User: I'm studying a minibinder against the DUF3892 domain-containing protein from Methanobacterium. Here are the two chains.
Target: MTEWGDYGISAVRYDGETRIDQVRVHKNNKGIMDNSEIWPRRDVIAALKMNFELITLIDNDQGQWVMGSKVVIDDVGGTDYIKTVKDGTTRDNLDNLPRF
Starting binder: QRRRRELIRKQRRLQALFDEFQRKRRSAEESRQFLRRFFRLARQAADLAGGIDFNFDAERDFGADDGPFDYSDVAIKFRLLLRLLERVLEKAEQ

Co-folded model of the target and the binder:
Amino acid sequence: MTEWGDYGISAVRYDGETRIDQVRVHKNNKGIMDNSEIWPRRDVIAALKMNFELITLIDNDQGQWVMGSKVVIDDVGGTDYIKTVKDGTTRDNLDNLPRF
Amino acid sequence: QRRRRELIRKQRRLQALFDEFQRKRRSAEESRQFLRRFFRLARQAADLAGGIDFNFDAERDFGADDGPFDYSDVAIKFRLLLRLLERVLEKAEQ
């Protein structure tokens, strides 16, 4: 049985090239990713700071969700950035998620 | 267990507060007041349960943080806090 974290992120809207504006979030309901809703950047950070586990969701060619990467906060110079890998850059980065 | 019953009562109060918040659209200031009351009760529940690890600061993470106050943002934060309490109750049963 796969543990899909607490929420899945399936899509991202950037403001410019390096800052997340909004994301599409799905609540994990016992392994089923429920109806989506749009979260602003600040709520992604709030959820991560409340120790909820967020993962990216990849839509495979068969229309099924596949577990992607864990989403983390990278604190660079006192500023929080949203990433799948702590890389010390001053940019948000959720990999190649679809944009909306 | 008396502690478990107290936690269940706090969860019910928090749910009732969220239900009250959702009954009508509220001003930004009213919404902040509801969120502060909600957070205070959630913190009391977490303290009562003990051993629950969460890393946030209400003033930094929910209060006067960056950006204008957004009604949907408040609703998201309420739902996050309610889900956090479900975890607290589940842990207390173990």
How does the starting design sit?

Model: Mostly against the target helix that runs from Arg42 to Met50. From the binder's last helix, Leu80 nestles among target Tyr7, Trp39, Ala47, Met50 and Phe52. Around it sit charged pairs: binder Asp73 with target Arg42, Lys77 with Asp43, Arg79 with Glu37, and Arg87 with Asp6. Nearer the middle of the chain, binder Phe56 lies on target Lys49 and Met50, Asp61 pairs with Lys49, and Asp70 pairs with Arg42. All of this is computed: the structures and the direction of every binding change are predictions, with no measurement behind them.

User: Take that design as the baseline. What is the verdict on a variant with alanine in place of Phe54 and valine in place of Lys77?

Model: Detrimental, by prediction. In the baseline, loop residue Phe54 only grazes target Lys49, while Lys77 pairs with target Asp43 but sits near the like-charged Arg42. The variant has no reliably modelled pose, so its new contacts are unknown. Alanine may offer too little surface at 54, though the two mutations can't be separated.

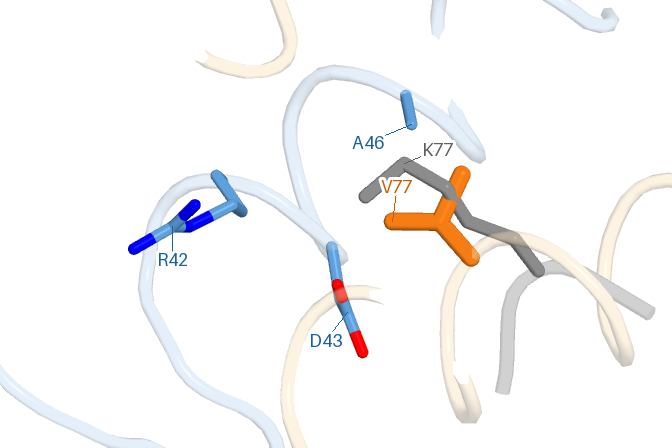
Valine in place of Lys77, with the old side chain gray, the new one orange, and target Arg42, Asp43 and Ala46 blue. Here and below, any dashes link polar atoms that lie close in one sampled model; the text counts only contacts that most of the models share.

User: Rank this one against the baseline: tyrosine in place of Asp61 and arginine in place of Asp70. Which binds more strongly?

Model: The baseline, according to the prediction. There, Asp61 on the third helix pairs with target Lys49, and Asp70 in the following loop pairs with target Arg42. Both mutations remove an acid facing a basic residue, and losing the two pairings together may be the cost. The variant's own placement is too uncertain to read.

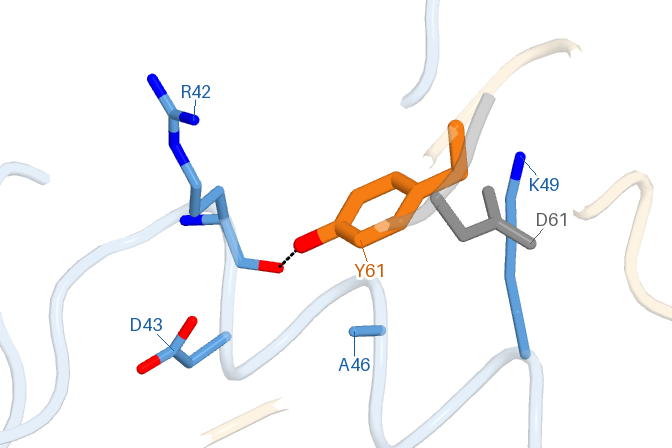
Tyrosine in place of Asp61, with target Arg42, Asp43, Ala46 and Lys49.

User: How does a variant with glycine in place of Asp57 and tyrosine in place of Ser72 fare?

Model: It is predicted to fare worse. Neither Asp57, in a loop, nor Ser72, at the start of the last helix, holds a steady target contact in the baseline, and the variant can't be placed with confidence. The contacts therefore don't explain the loss.

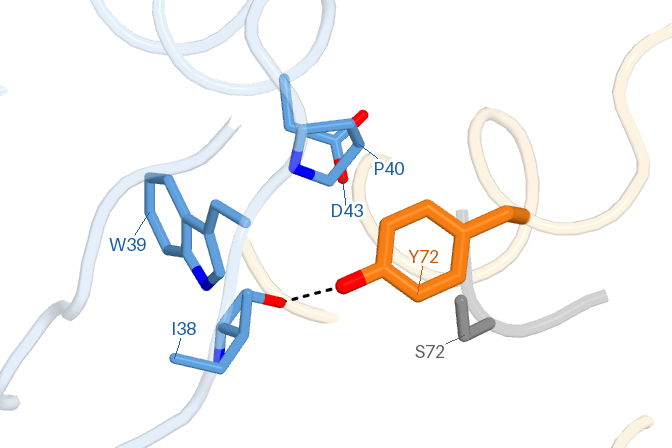
Tyrosine in place of Ser72, with target Ile38, Trp39, Pro40 and Asp43.

User: A colleague thinks that isoleucine in place of Leu80 with phenylalanine in place of Arg87 binds more poorly than the baseline. True?

Model: Your colleague is right, as far as the prediction goes. Leu80 is the baseline's central greasy contact, and Arg87, further along the same helix, pairs with target Asp6 and lies on Phe52. Phenylalanine can't supply the positive charge that Asp6 attracts, a likely part of the loss. No dependable pose shows what replaces these contacts.

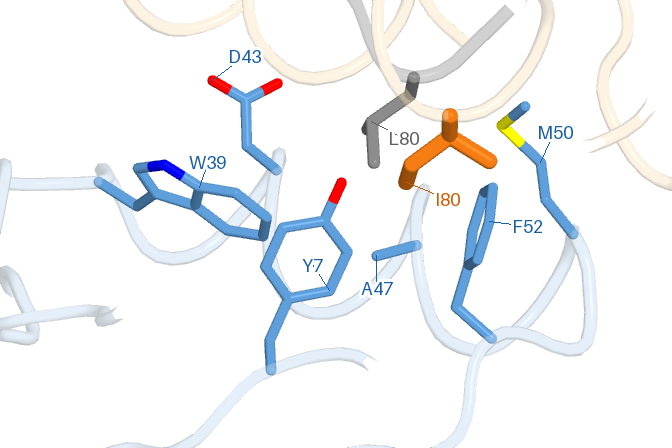
Isoleucine in place of Leu80, laid onto the earlier design's pose, with target Tyr7, Trp39, Asp43, Ala47, Met50 and Phe52.

User: What is the verdict on methionine in place of Ala58 together with valine in place of Lys77?

Model: Beneficial, by prediction, so both mutations join the baseline. Residue 58, on the third helix, has no steady target contact before or after. Lys77 gives up its pairing with target Asp43, and Val77 just brushes Asp43 and Met50. Removing a positive charge from beside target Arg42 may help. Elsewhere, Phe56 gains contact with target Ala46, while Asp70 loses its pairing with Arg42. Which mutation matters is not isolated.

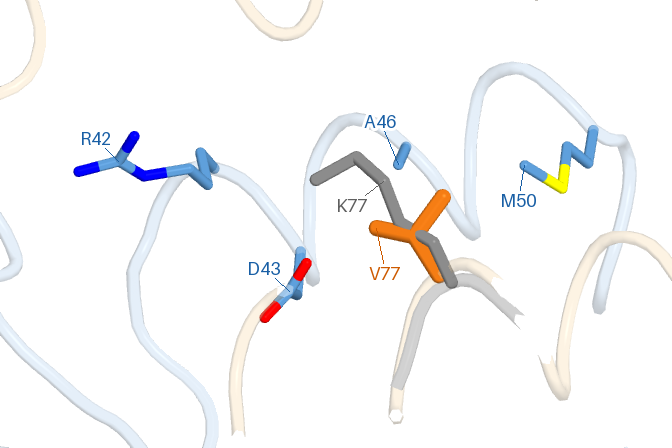
Valine in place of Lys77, with target Arg42, Asp43, Ala46 and Met50.

User: Now rank proline in place of Phe62 plus tyrosine in place of Ser72 against this new baseline.

Model: The baseline is predicted to bind far more strongly. Phe62, on the third helix, lies against target Arg42; Ser72 has no steady contact. Proline fits poorly inside a helix, which may be the trouble, but the partner mutation clouds that and the variant's pose can't be trusted.

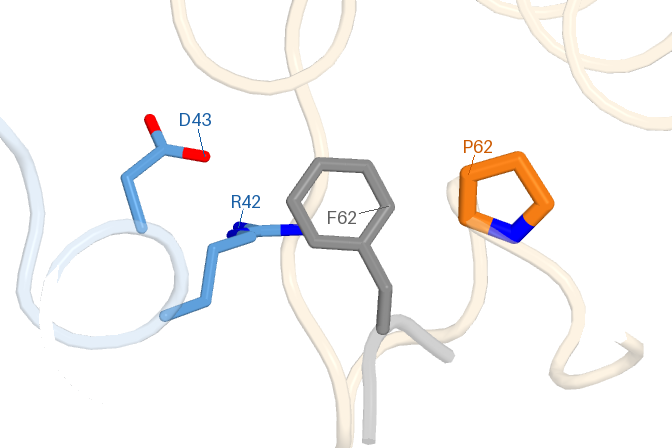
Proline in place of Phe62, laid onto the earlier design's pose, with target Arg42 and Asp43.

User: How does a triple variant fare, with phenylalanine in place of Leu80, isoleucine in place of Leu81 and proline in place of Leu84?

Model: Far worse, the prediction says. All three leucines touch target Met50, and Leu80 also reaches Tyr7, Trp39, Ala47 and Phe52. Proline within the last helix probably disturbs this greasy face. With three mutations and no firm pose, the blame can't be divided.

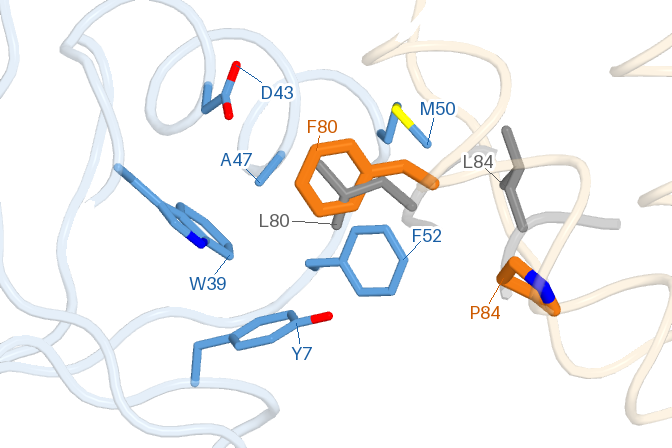
Phenylalanine in place of Leu80 and proline in place of Leu84, with target Tyr7, Trp39, Asp43, Ala47, Met50 and Phe52.

User: My colleague expects phenylalanine in place of Leu80 with tyrosine in place of Arg83 to bind more poorly. Is that so?

Model: Yes, and by a wide margin in the prediction. Besides Leu80's contacts, the baseline has Arg83 hydrogen-bonded to target Tyr7 and resting on Tyr7, Lys27 and Phe52. Phenylalanine is bulkier than leucine and may crowd the site. How the variant would sit is unclear.

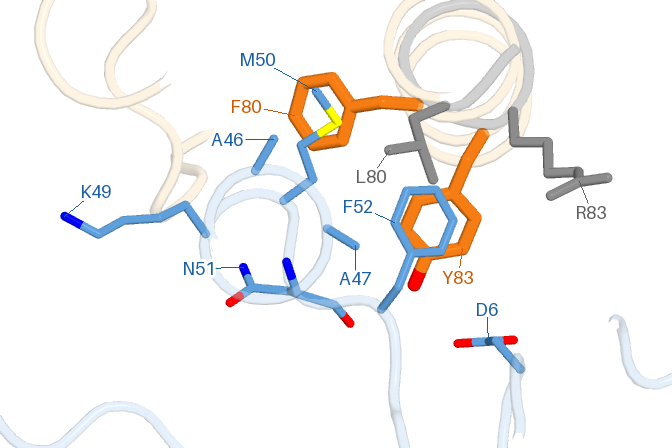
Phenylalanine in place of Leu80 and tyrosine in place of Arg83, laid onto the earlier design's pose, with target Asp6, Ala46, Ala47, Lys49, Met50, Asn51 and Phe52.

User: And the verdict on leucine in place of Phe62 with alanine in place of Leu80?

Model: Strongly detrimental, by prediction. Phe62 gives up its aromatic contact with target Arg42, and Leu80 shrinks to a methyl group. Alanine is probably too small to fill the space among target Tyr7, Trp39, Ala47, Met50 and Phe52, though the model settles on no clear pose and neither mutation is tested alone.

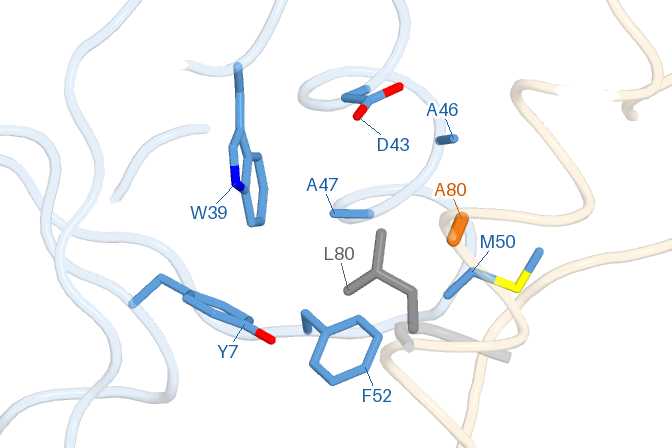
Alanine in place of Leu80, with target Tyr7, Trp39, Asp43, Ala46, Ala47, Met50 and Phe52.

User: Which ranks higher, the baseline or a variant with methionine in place of Leu80 and glutamine in place of Arg87?

Model: The baseline, by a large predicted margin. Methionine keeps position 80 greasy, but glutamine is uncharged and can't form Arg87's salt bridge with target Asp6. That is a plausible cause, not a proven one, since both positions change and the resulting pose is unresolved.

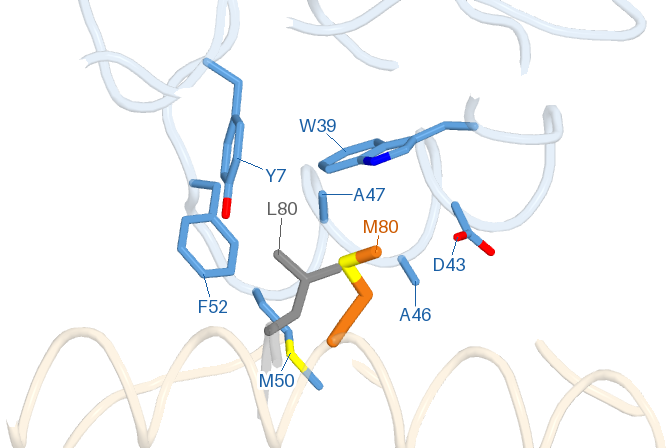
Methionine in place of Leu80, with target Tyr7, Trp39, Asp43, Ala46, Ala47, Met50 and Phe52.

User: How does tyrosine in place of Asp61 fare when combined with aspartate in place of Gly63 and alanine in place of Leu81?

Model: It is predicted to fare far better, and all three mutations are carried forward. Asp61 had paired with target Lys49 but sat near the like-charged Asp80. Tyr61 instead lies on target Arg42, Asp43 and Ala46 and hydrogen-bonds to Asp43. Asp63 makes no steady contact, and Ala81 touches Met50 less than leucine did. Binder Arg60 now pairs with target Asp80, while Phe62 loses its firm contact with Arg42. Tyrosine's mix of ring and hydroxyl may suit this patch, but the credit is shared.

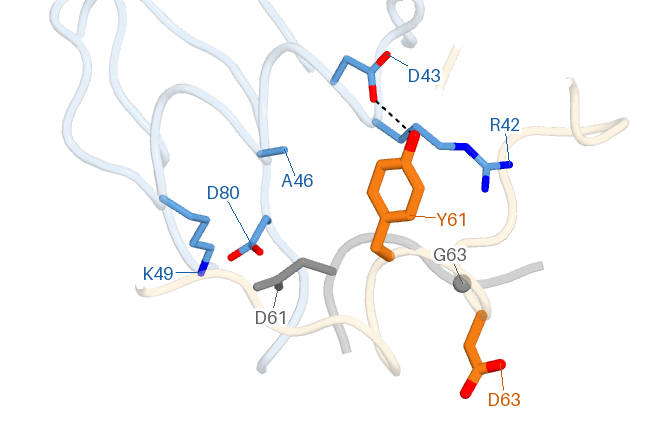
Tyrosine in place of Asp61 and aspartate in place of Gly63, with target Arg42, Asp43, Ala46, Lys49 and Asp80.

User: Is my colleague right that glutamate in place of Arg32, proline in place of Phe62 and tyrosine in place of Ser72 together bind more poorly than this baseline?

Model: Yes, far more poorly, if the prediction holds. Arg32, on the second helix, and Ser72 have no steady target contact, and Phe62 now merely skims target Arg42. Those contacts don't account for so large a loss. Proline's poor fit within a helix is one possible reason, but no trustworthy pose confirms it.

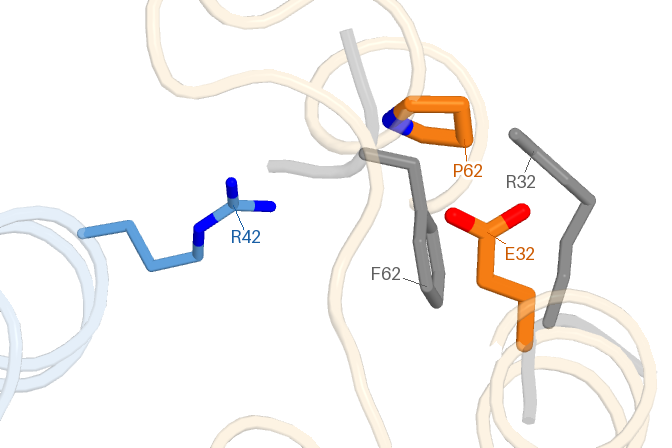
Proline in place of Phe62 and glutamate in place of Arg32, laid onto the earlier design's pose, with target Arg42.

User: What about glutamate in place of Arg32 with arginine in place of Asp70?

Model: Beneficial, and strongly so by prediction; both mutations enter the baseline. The contacts don't explain why. Glu32 touches nothing on the target, and Arg70 just skims the like-charged Arg42. Elsewhere, binder Phe39 gains contact with target Ala46 and Arg60 pairs with Asp75, while Tyr61 keeps its hydrogen bond to Asp43 but loses its backbone one to Arg42.

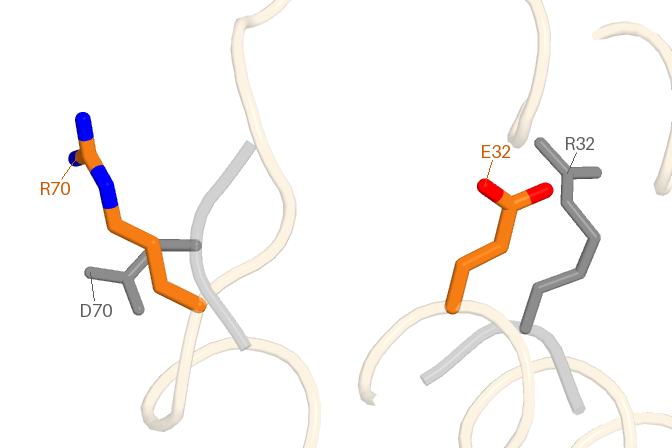
Arginine in place of Asp70 and glutamate in place of Arg32, with no target residue close enough to be drawn.

User: Rank a variant with phenylalanine in place of Tyr61, leucine in place of Phe69 and isoleucine in place of Leu80 against the baseline.

Model: The baseline is predicted to be much the stronger. Tyr61 hydrogen-bonds to target Asp43, Phe69 in the loop lies on Arg42, and Leu80 fills its greasy site. Phenylalanine has no hydroxyl, so the bond to Asp43 can't survive, which may contribute. The variant's contacts are unknown, and the three mutations are entangled.

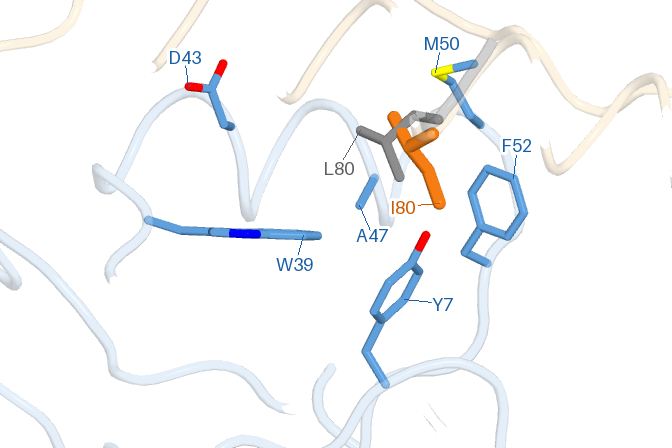
Isoleucine in place of Leu80, laid onto the earlier design's pose, with target Tyr7, Trp39, Asp43, Ala47, Met50 and Phe52.

User: How does tyrosine in place of both Arg70 and Arg87 fare?

Model: Far worse, according to the prediction. Arg70 has little contact to lose, whereas Arg87 pairs with target Asp6 and rests on Phe52. Tyrosine could still offer a ring to Phe52 but not a positive charge to Asp6, the likelier weakness. Again, no pose is secure.

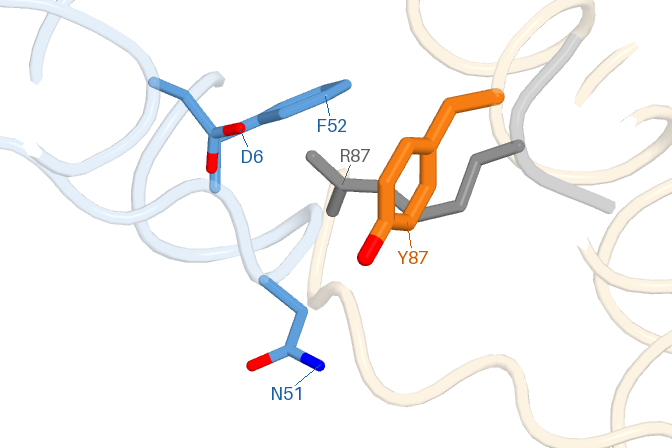
Tyrosine in place of Arg87, laid onto the earlier design's pose, with target Asp6, Asn51 and Phe52.

User: My colleague says tryptophan in place of Phe54 with glutamate in place of Arg83 binds more poorly. Do you agree?

Model: I do; the predicted loss is large. This time the pose can be read. Trp54 still lies on target Met50, as Phe54 did. Arg83's salt bridge with target Asp6 is gone, and Glu83 pairs with Lys27 and hydrogen-bonds to Tyr7 instead. Binder Asp73 also loses its pairing with Arg42. An acid near Asp6 is probably unfavorable, and the new pairing doesn't appear to compensate.

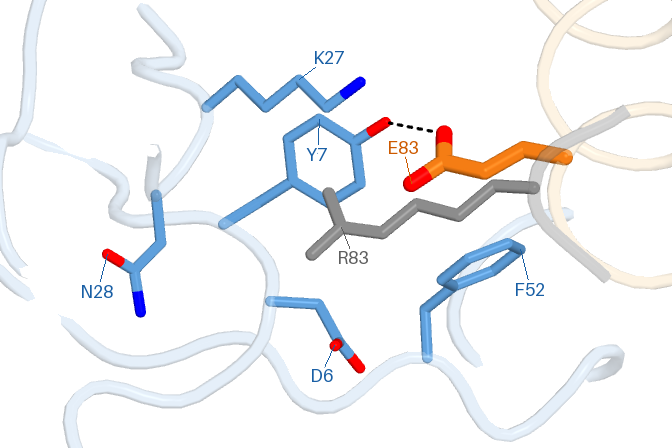
Glutamate in place of Arg83, with target Asp6, Tyr7, Lys27, Asn28 and Phe52.

User: Verdict on leucine in place of Phe56 and histidine in place of Phe69?

Model: Detrimental, with a large predicted drop. Phe56 lies on target Ala46 and Lys49, and Phe69 on Arg42. Leucine is greasy but not aromatic, so the lost ring at 56 may matter; histidine is more polar than phenylalanine. The model can't say how the variant sits.

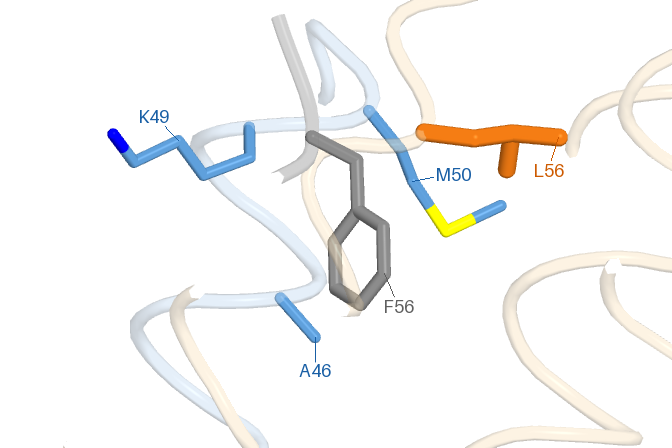
Leucine in place of Phe56, laid onto the earlier design's pose, with target Ala46, Lys49 and Met50.

User: Which binds more strongly, the baseline or arginine in place of Phe56 with proline in place of Arg87?

Model: The baseline, by a wide predicted margin. Arginine replaces a ring with a positive charge close to target Lys49, which should repel it. Proline, meanwhile, can't pair with target Asp6. Either could hurt, and without a reliable pose they can't be told apart.

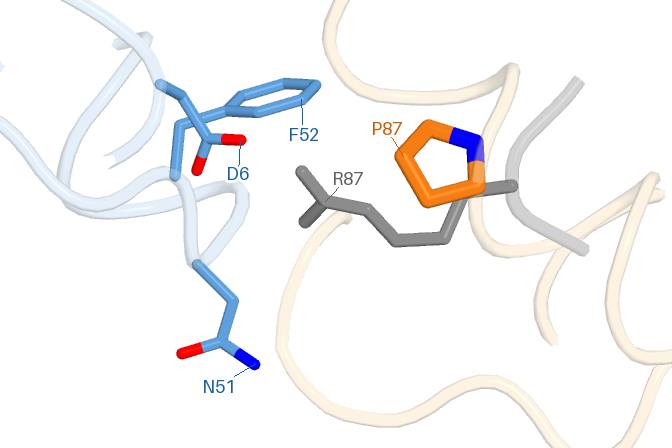
Proline in place of Arg87, laid onto the earlier design's pose, with target Asp6, Asn51 and Phe52.

User: And glutamate in place of both Phe56 and Arg70: how does that fare?

Model: Far worse, by prediction. Glutamate at 56 would bring a charge opposite to target Lys49's, yet that seems not to make up for the missing ring. Arg70 barely meets Arg42, so its contact explains little. The pose is undefined here too.

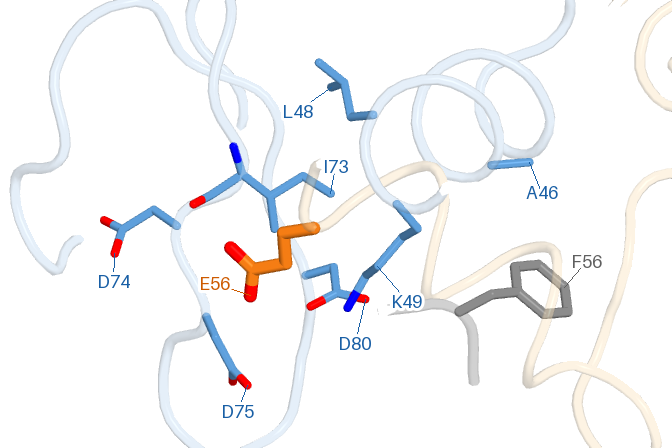
Glutamate in place of Phe56, laid onto the earlier design's pose, with target Ala46, Leu48, Lys49, Ile73, Asp74, Asp75 and Asp80.

User: Which design comes out on top overall?

Model: The baseline that stood through those last comparisons, predicted to bind far more strongly than the start. It carries Glu32, Met58, Tyr61, Asp63, Arg70, Val77 and Ala81.
Final binder: QRRRRELIRKQRRLQALFDEFQRKRRSAEESEQFLRRFFRLARQAADLAGGIDFNFDMERYFDADDGPFRYSDVAIVFRLALRLLERVLEKAEQ

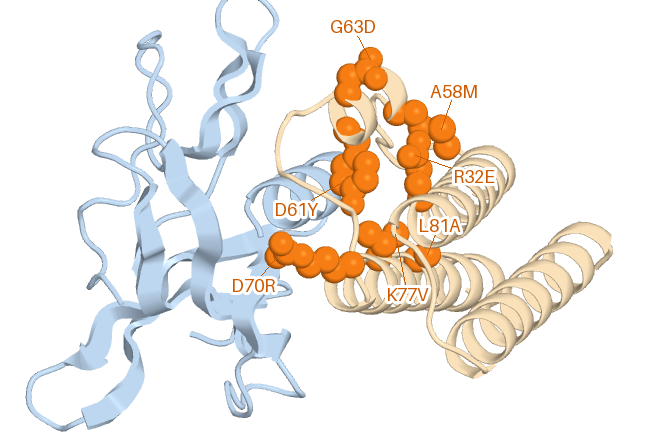
The whole final complex, target pale blue and binder pale orange, with the side chains that differ from the start as orange spheres.

User: So what does this target want from a binder?

Model: The predictions favor a greasy core ringed by matched charges. At binder position 80, keep leucine: isoleucine, methionine, alanine and phenylalanine all appear in losing variants, though always with partners. At 56, keep phenylalanine over target Ala46 and Lys49; leucine, arginine and glutamate all coincide with large losses. At 61, tyrosine looks well suited to Arg42, Asp43 and Ala46, but it lost when paired with arginine at 70 in the starting design, so context matters.

Keep positive charge at 83 and 87 to meet target Asp6. Arg60, facing Asp75 and Asp80, Asp73, facing Arg42, and Arg79, facing Glu37, also pair well in the final model, though none was varied. Position 77 tolerates valine in the best design.

Be wary of proline in the binder's helices and of tyrosine at 72, which appears only in losing variants. Glu32 and Arg70 arrived with a large predicted gain that their contacts don't explain, so treat them as an observation, not a rule. Most mutations came in company, and only a binding experiment can show whether any of this holds.